The target was a bacterial protein containing an Activator of Hsp90 ATPase homologue 1/2-like C-terminal domain. Its binding site lay across a patch of strands, the neighbouring loops and the edge of a helix.

Target sequence: MEYGSIEREIHVEATPEVVYEVISTPEHLREWWPDEAEFEPVPGATGVISFGDTSTPEAHVVPLTVVEADPPRRFSFRWVYDEDAAATPANSLLVTFDLVPSGAGTLLRFTETGFREKGWEAAVLEEQYRDHTSGWDHYLPRLVTYVDRLVSTP

Starting design, a helical minibinder of 94 residues: SLVEREFRELYRRLAELLREVGEADPGEFERIIREFERLLEEAKRMPGALRILLGILLAAKKFQREALAEGSERARAAAEAFEEMIEMVREALR

All structures and binding effects here were computed, not measured, and may be mistaken.

The binder's first helix lay along the target loop from Thr54 to Glu58. Its third helix crossed the strands bearing target Glu36, Glu38 and Val48, and its fourth also reached Glu38. Each variant was made from the best design so far, the incumbent, and compared with it. All replacements were in the binder.

The first variant, Arg8Lys, changed a first-helix arginine that rested on target Pro57 and formed a salt bridge with target Glu58. Predicted binding was essentially unchanged, and the starting design stayed. Lysine made both contacts too, as might be expected of another long, positive side chain.

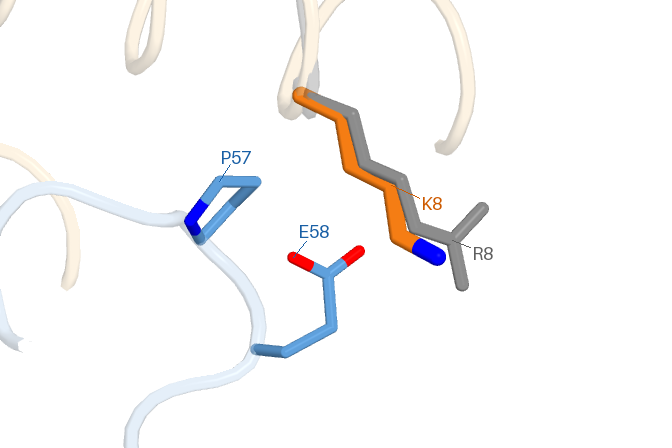
Arg8Lys beside target Pro57 and Glu58, with the old side chain in gray, the new one in orange and target residues in blue. Here and below, any dashes link polar atoms that lie close in one sampled model; a bond that most other predictions lack is treated as absent in the text.

Gly48Arg replaced a loop glycine that had no lasting contact with the target. The modelled interaction got much stronger, and this variant became the incumbent. The arginine formed a salt bridge with target Glu83, probably adding an anchor where glycine had no side chain to offer.

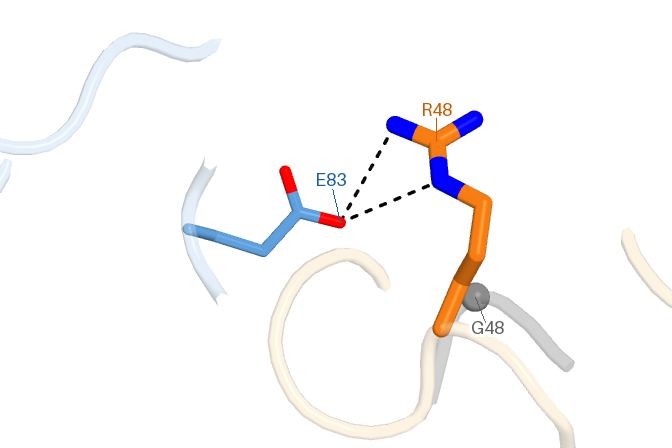
Gly48Arg with target Glu83.

Ala59Gln + Arg65Asp altered the third helix. The alanine had sat against target Thr54, while the arginine had paired with target Glu36 and lain against the like-charged target Arg30. This was a far poorer predicted binder, and it could not be placed reliably on the target. Glutamine may have crowded the loop, or aspartate may have been repelled by Glu36.

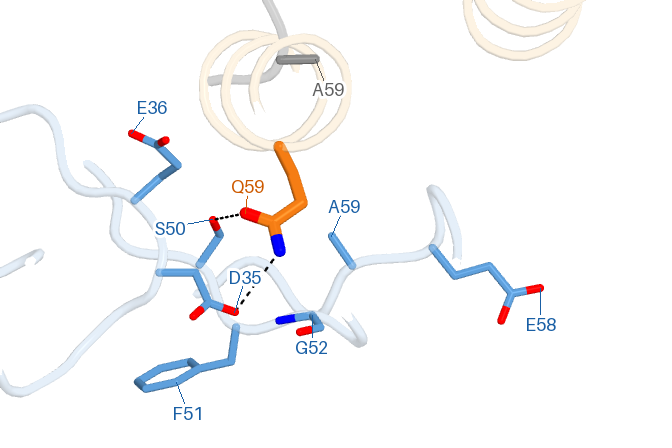
Ala59Gln among target residues including Glu36, Ser50, Phe51 and Gly52.

Arg48Lys + Leu58Trp changed the new partner of target Glu83, along with a third-helix leucine nestled among target Glu36, Ala37, Val48, Ser50 and Thr54. A large predicted loss followed, with no dependable bound arrangement. Tryptophan may have been too bulky for the space, although lysine's shorter reach could also have mattered.

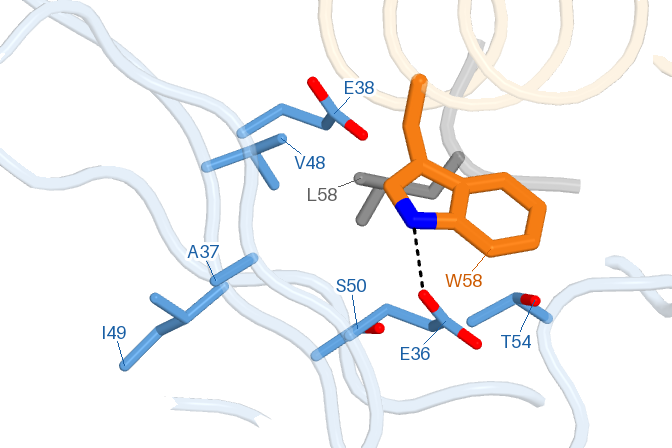
Leu58Trp with target Glu36 to Glu38, Val48 to Ser50, and Thr54.

In the fourth helix, Arg90Leu replaced an arginine that formed a salt bridge with target Glu38. The variant was predicted to bind far more weakly, and its position on the target became uncertain. Leucine cannot pair with a carboxylate, but this result alone could not tell whether the fault lay in removing arginine or in adding leucine.

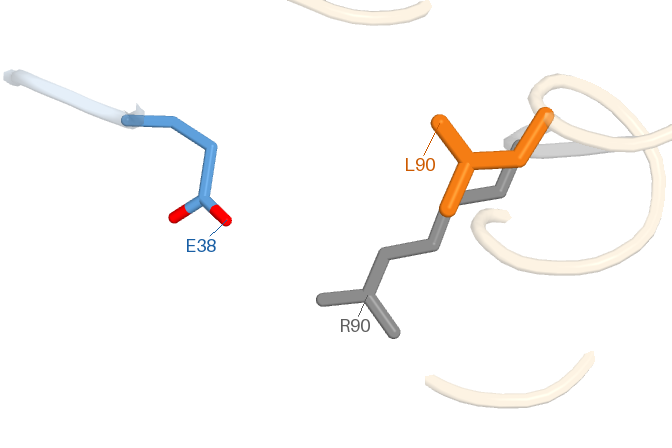
Arg90Leu near target Glu38, with the variant laid onto the incumbent's pose.

Tyr11Leu + Arg51Ser involved the first and third helices. The tyrosine had lain on target Thr54, Thr56 and Pro57 and hydrogen-bonded to the backbone of Thr54. In the incumbent, the arginine bonded to the backbone of target Pro57 and Ala59 and leaned on target Val61 and Glu83. The pair was predicted to be very harmful, and no trustworthy complex emerged. The shorter side chains probably could not keep those backbone bonds, though the blame could not be divided between them.

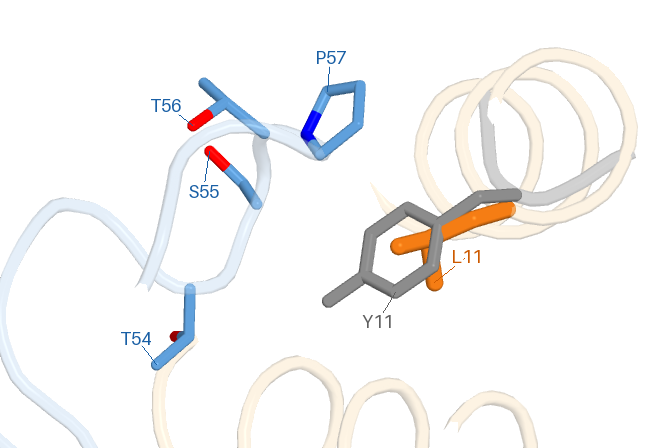
Tyr11Leu beside target Thr54, Ser55, Thr56 and Pro57.

Arg8Met + Arg12Glu replaced two first-helix arginines that touched target Pro57. In the incumbent, only binder Arg12 also paired with target Glu58. The result was a predicted gain, and both replacements were carried forward. Methionine lay against target Pro57 and Glu58, while glutamate kept the proline contact but sat near the like charge of Glu58. Binder Leu58 also lost touch with target Ala37. Methionine's nonpolar packing may have outweighed these costs, but the contacts did not clearly explain the gain.

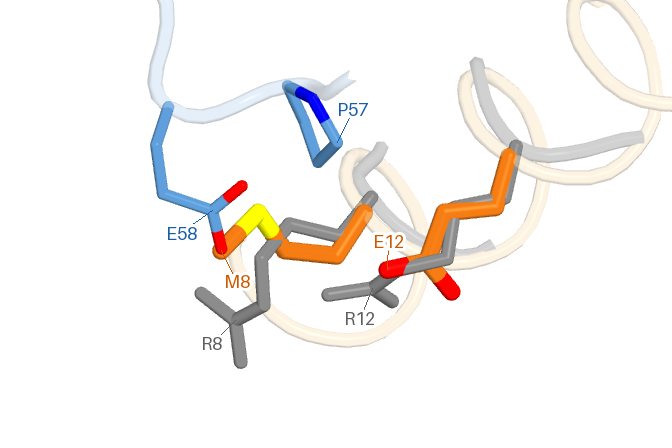
Arg8Met + Arg12Glu with target Pro57 and Glu58.

Arg51Lys changed only the arginine that bonded to the backbone of target Pro57 and Ala59 and touched target Val61 and Glu83. The modelled interaction got much weaker, and the binder had no reliable placement. Since lysine kept the charge, the position probably depended on arginine's flat guanidinium group, which can donate hydrogen bonds to well-separated backbone oxygens at once.

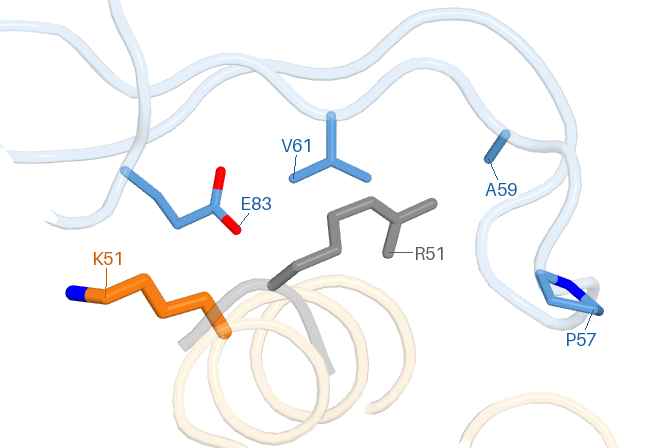
Arg51Lys laid onto the incumbent's pose, with target Pro57, Ala59, Val61 and Glu83.

Leu50Arg + Leu58Pro replaced two third-helix leucines, the first against target Glu83 and Asp84, the second against target Glu36, Val48 and Thr54. Together they were predicted to be harmless but no improvement, so the incumbent stayed. Arginine touched target Glu83 and bonded to its backbone, and proline kept its predecessor's partners. Binder Ala59 gained a backbone hydrogen bond to target Thr54, while binder Met8 and Phe63 lost contact with target Glu58 and Ser55, respectively. Proline tends to strain helices, so a cost and a benefit may have cancelled.

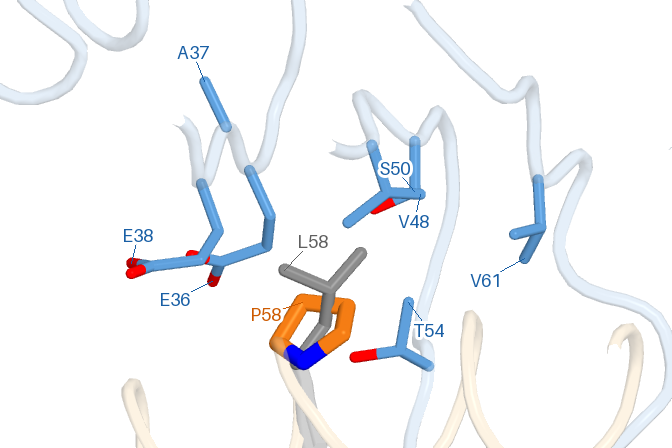
Leu58Pro among target residues including Glu36, Val48 and Thr54.

Met8Arg + Arg48Tyr restored the original residue where methionine had met target Pro57 and Glu58, and replaced the arginine paired with target Glu83. This variant was a much poorer predicted binder. It sat differently on the target, and neither new residue held a stable contact. Because binder Arg8 had been compatible with the earlier arrangement, the change at position 48 seemed the likelier cause.

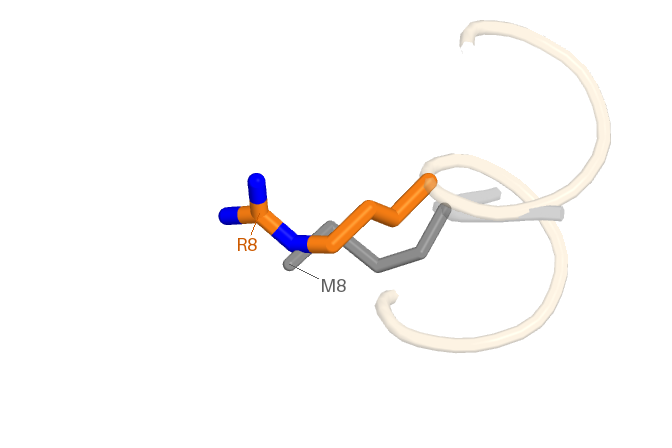
Met8Arg, with the incumbent laid onto the variant's pose and no target residue near enough to draw.

Tyr11Met + Leu54His changed the tyrosine on target Thr54, Thr56 and Pro57 and a third-helix leucine on target Val48. The predicted loss was large. Methionine only grazed the loop and lacked the hydrogen bond to its backbone, whereas histidine still met Val48. A looser hold on the loop was a plausible cause, though a polar ring against valine may also have been costly.

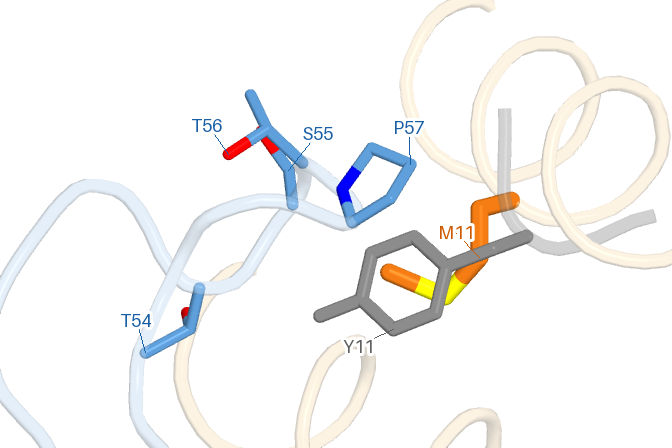
Tyr11Met with the target loop from Thr54 to Pro57.

Phe7Leu + Arg51Ser replaced a first-helix phenylalanine that just brushed target Pro57, plus the arginine bonded to the backbone of target Pro57 and Ala59. The variant was predicted to bind much more weakly, and its bound position was unresolved. Leucine's share was unknown, but every variant lacking binder Arg51 had fared badly, which pointed to that arginine.

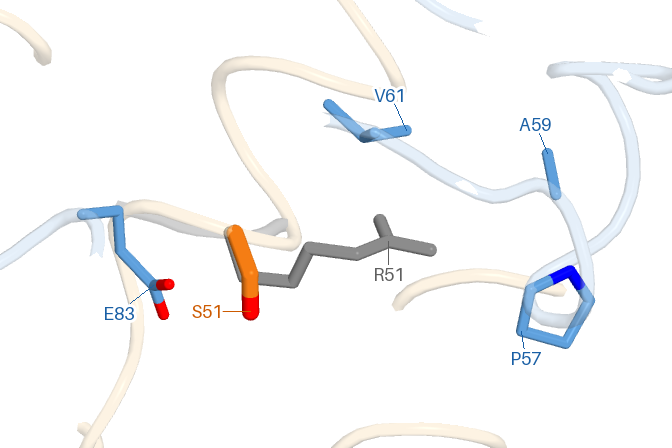
Arg51Ser laid onto the incumbent's pose, beside target Pro57, Ala59, Val61 and Glu83.

Leu10Met + Leu50Arg changed a first-helix leucine with no persistent target contact and the leucine against target Glu83 and Asp84. This variant was predicted to bind more tightly and became the incumbent. Methionine stayed off the target, while arginine again touched Glu83 and bonded to its backbone. Binder Leu58 added contacts with target Ala37, Ile49 and Ser50. Arginine plausibly suited the acidic loop, but methionine may have adjusted the binder's own packing, and neither was tested alone.

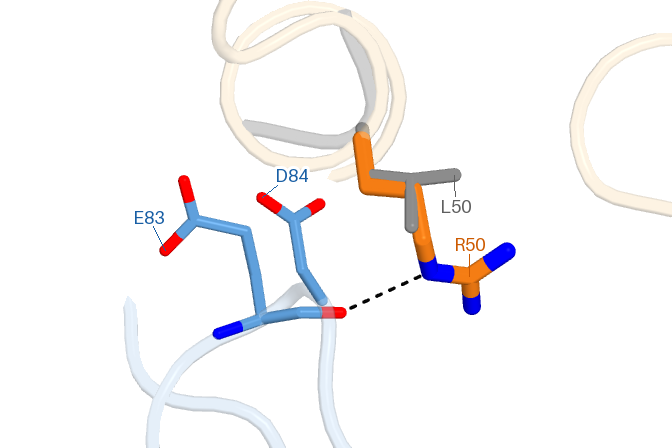
Leu50Arg with target Glu83 and Asp84.

Tyr11Glu was a lone replacement of the tyrosine that covered target Thr54, Thr56 and Pro57 and bonded to the loop's backbone. It was predicted to be harmful. Glutamate kept only the Pro57 contact. Taken with the leucine and methionine variants, this suggested that the loop favored a broad ring tipped with a hydrogen-bond donor.

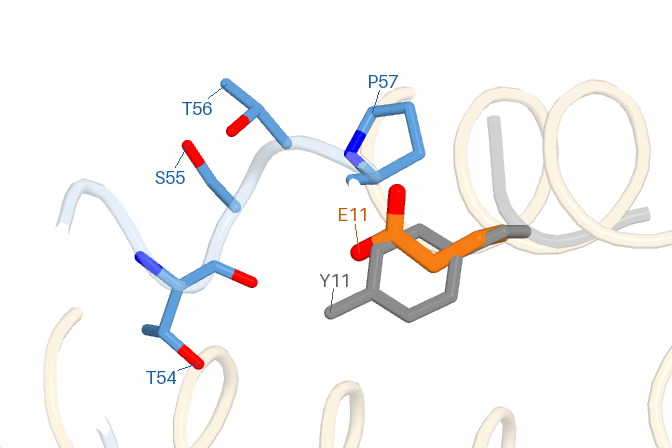
Tyr11Glu alongside target Thr54 to Pro57.

Phe7Tyr added a hydroxyl to the ring that skimmed target Pro57. The modelled interaction stayed about as strong, and the replacement was not kept. Tyrosine made only glancing contact with target Pro57 and Val61. The salt bridge to target Glu83 passed from binder Arg48 to Arg51, and target Pro57 lost its hydrogen bond from binder Arg51 and its contact with binder Glu12. These shifts apparently balanced out.

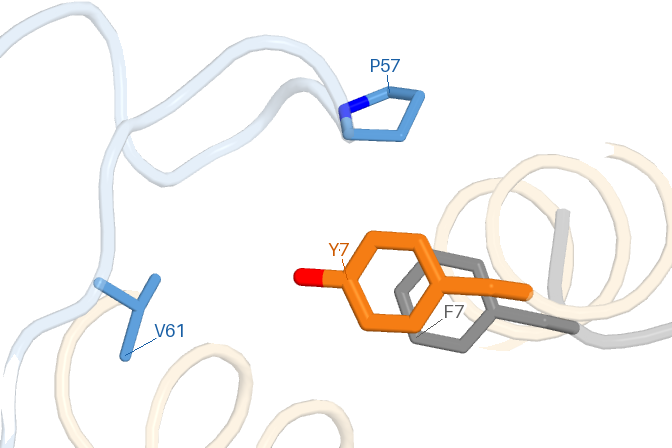
Phe7Tyr near target Pro57 and Val61.

Ala59Thr + Arg65Glu changed the alanine on target Thr54 and the arginine between target Arg30 and Glu36. The outcome was a predicted loss. Threonine hydrogen-bonded to target Thr54 and Ser55, and binder Phe7 settled on target Pro57. Glutamate paired with target Arg30 but now faced the like charge of Glu36, and binder Leu58 lost target Ala37, Ile49 and Ser50. The new polar bonds seemingly did not repay that repulsion and the reduced packing on the strands.

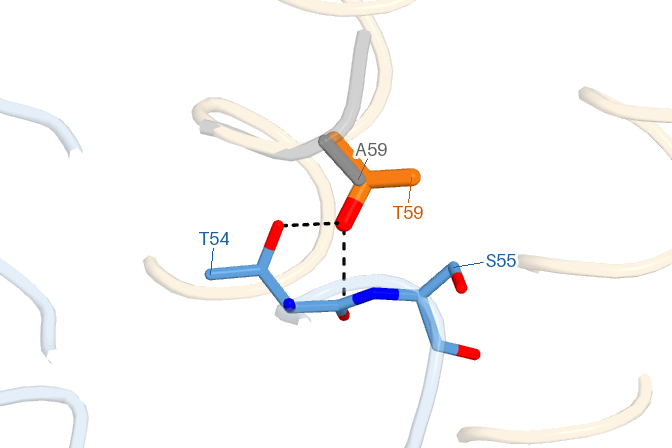
Ala59Thr with target Thr54 and Ser55.

Arg90Ala trimmed the fourth-helix partner of target Glu38 to a methyl group. It was predicted to be harmless, though the incumbent stayed. Alanine made no lasting target contact, so the salt bridge appeared dispensable, perhaps because binder Lys61 also paired with Glu38. The earlier result with leucine may therefore have reflected leucine itself, or an incumbent less tolerant of change.

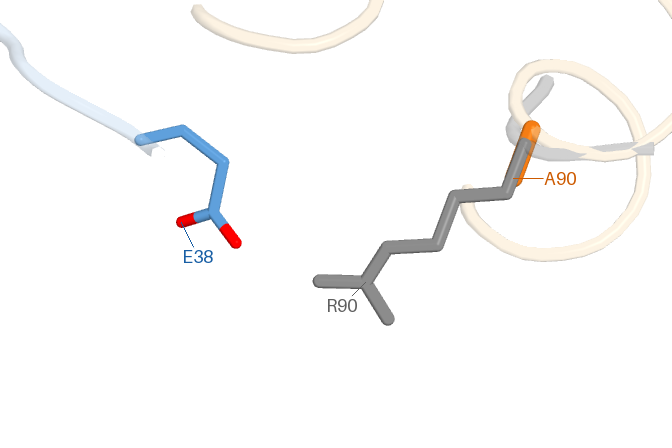
Arg90Ala near target Glu38.

Arg48Pro + Arg65Lys replaced the arginines paired with target Glu83 and Glu36, respectively. The modelled interaction got weaker. Proline had no stable target contact, while lysine kept the bridge to Glu36 and stayed near target Arg30 without resting on it. Binder Phe7 gained contact with target Pro57, and binder Lys62 paired with target Asp53, but binder Arg51 lost its backbone bonds and its contact with target Val61. Losing the loop anchor may have unsettled Arg51, although lysine could have contributed.

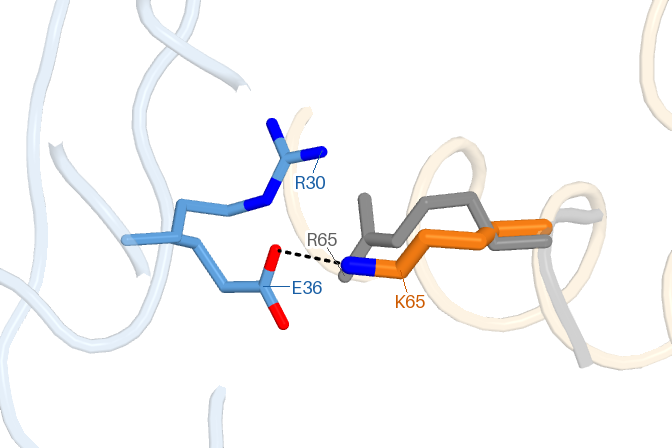
Arg65Lys with target Arg30 and Glu36.

The best design overall carried Arg8Met + Leu10Met + Arg12Glu + Gly48Arg + Leu50Arg. It was a far better predicted binder than the starting design, and its interface was modelled with confidence.

Final sequence: SLVEREFMEMYERLAELLREVGEADPGEFERIIREFERLLEEAKRMPRARRILLGILLAAKKFQREALAEGSERARAAAEAFEEMIEMVREALR

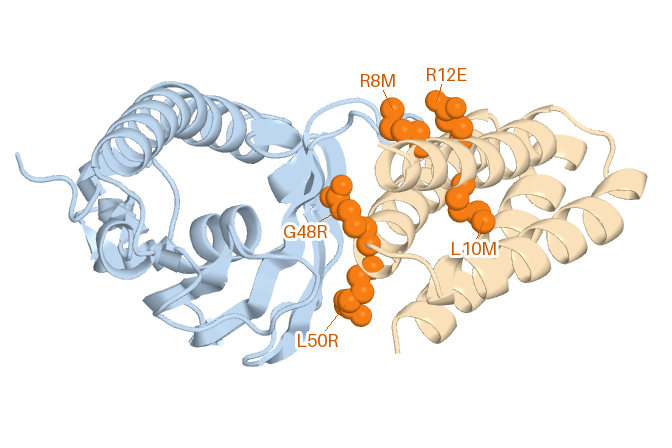
The whole final complex, with the target in pale blue, the binder in pale orange and the side chains that differ from the start as orange spheres.

The predictions favored a binder that brought arginines to target Glu83 and held the backbone of the target loop from Thr54 to Ala59. Single replacements gave the clearest support to binder Arg48 for its salt bridge, Arg51 for backbone hydrogen bonds, and Tyr11 for ring packing with a hydrogen bond. Binder Arg50 with Met10, and Met8 with Glu12, were favored as pairs. Over the target's strands, the best model kept nonpolar leucines at binder positions 54 and 58, with a small alanine at 59 beside the loop, and binder Lys61 and Arg65 facing target Glu38 and Glu36, though none of these was tested alone.

The predictions disfavored replacing binder Tyr11, Arg48 or Arg51, and at position 51 even lysine was a poor stand-in. Combinations that put tryptophan at binder position 58 or histidine at 54, or that enlarged 59 while making 65 acidic, were also predicted to be harmful. There was more latitude at binder position 7, which accepted tyrosine, and at 90, where alanine was tolerated in the best design although leucine had brought a large predicted loss in an earlier one.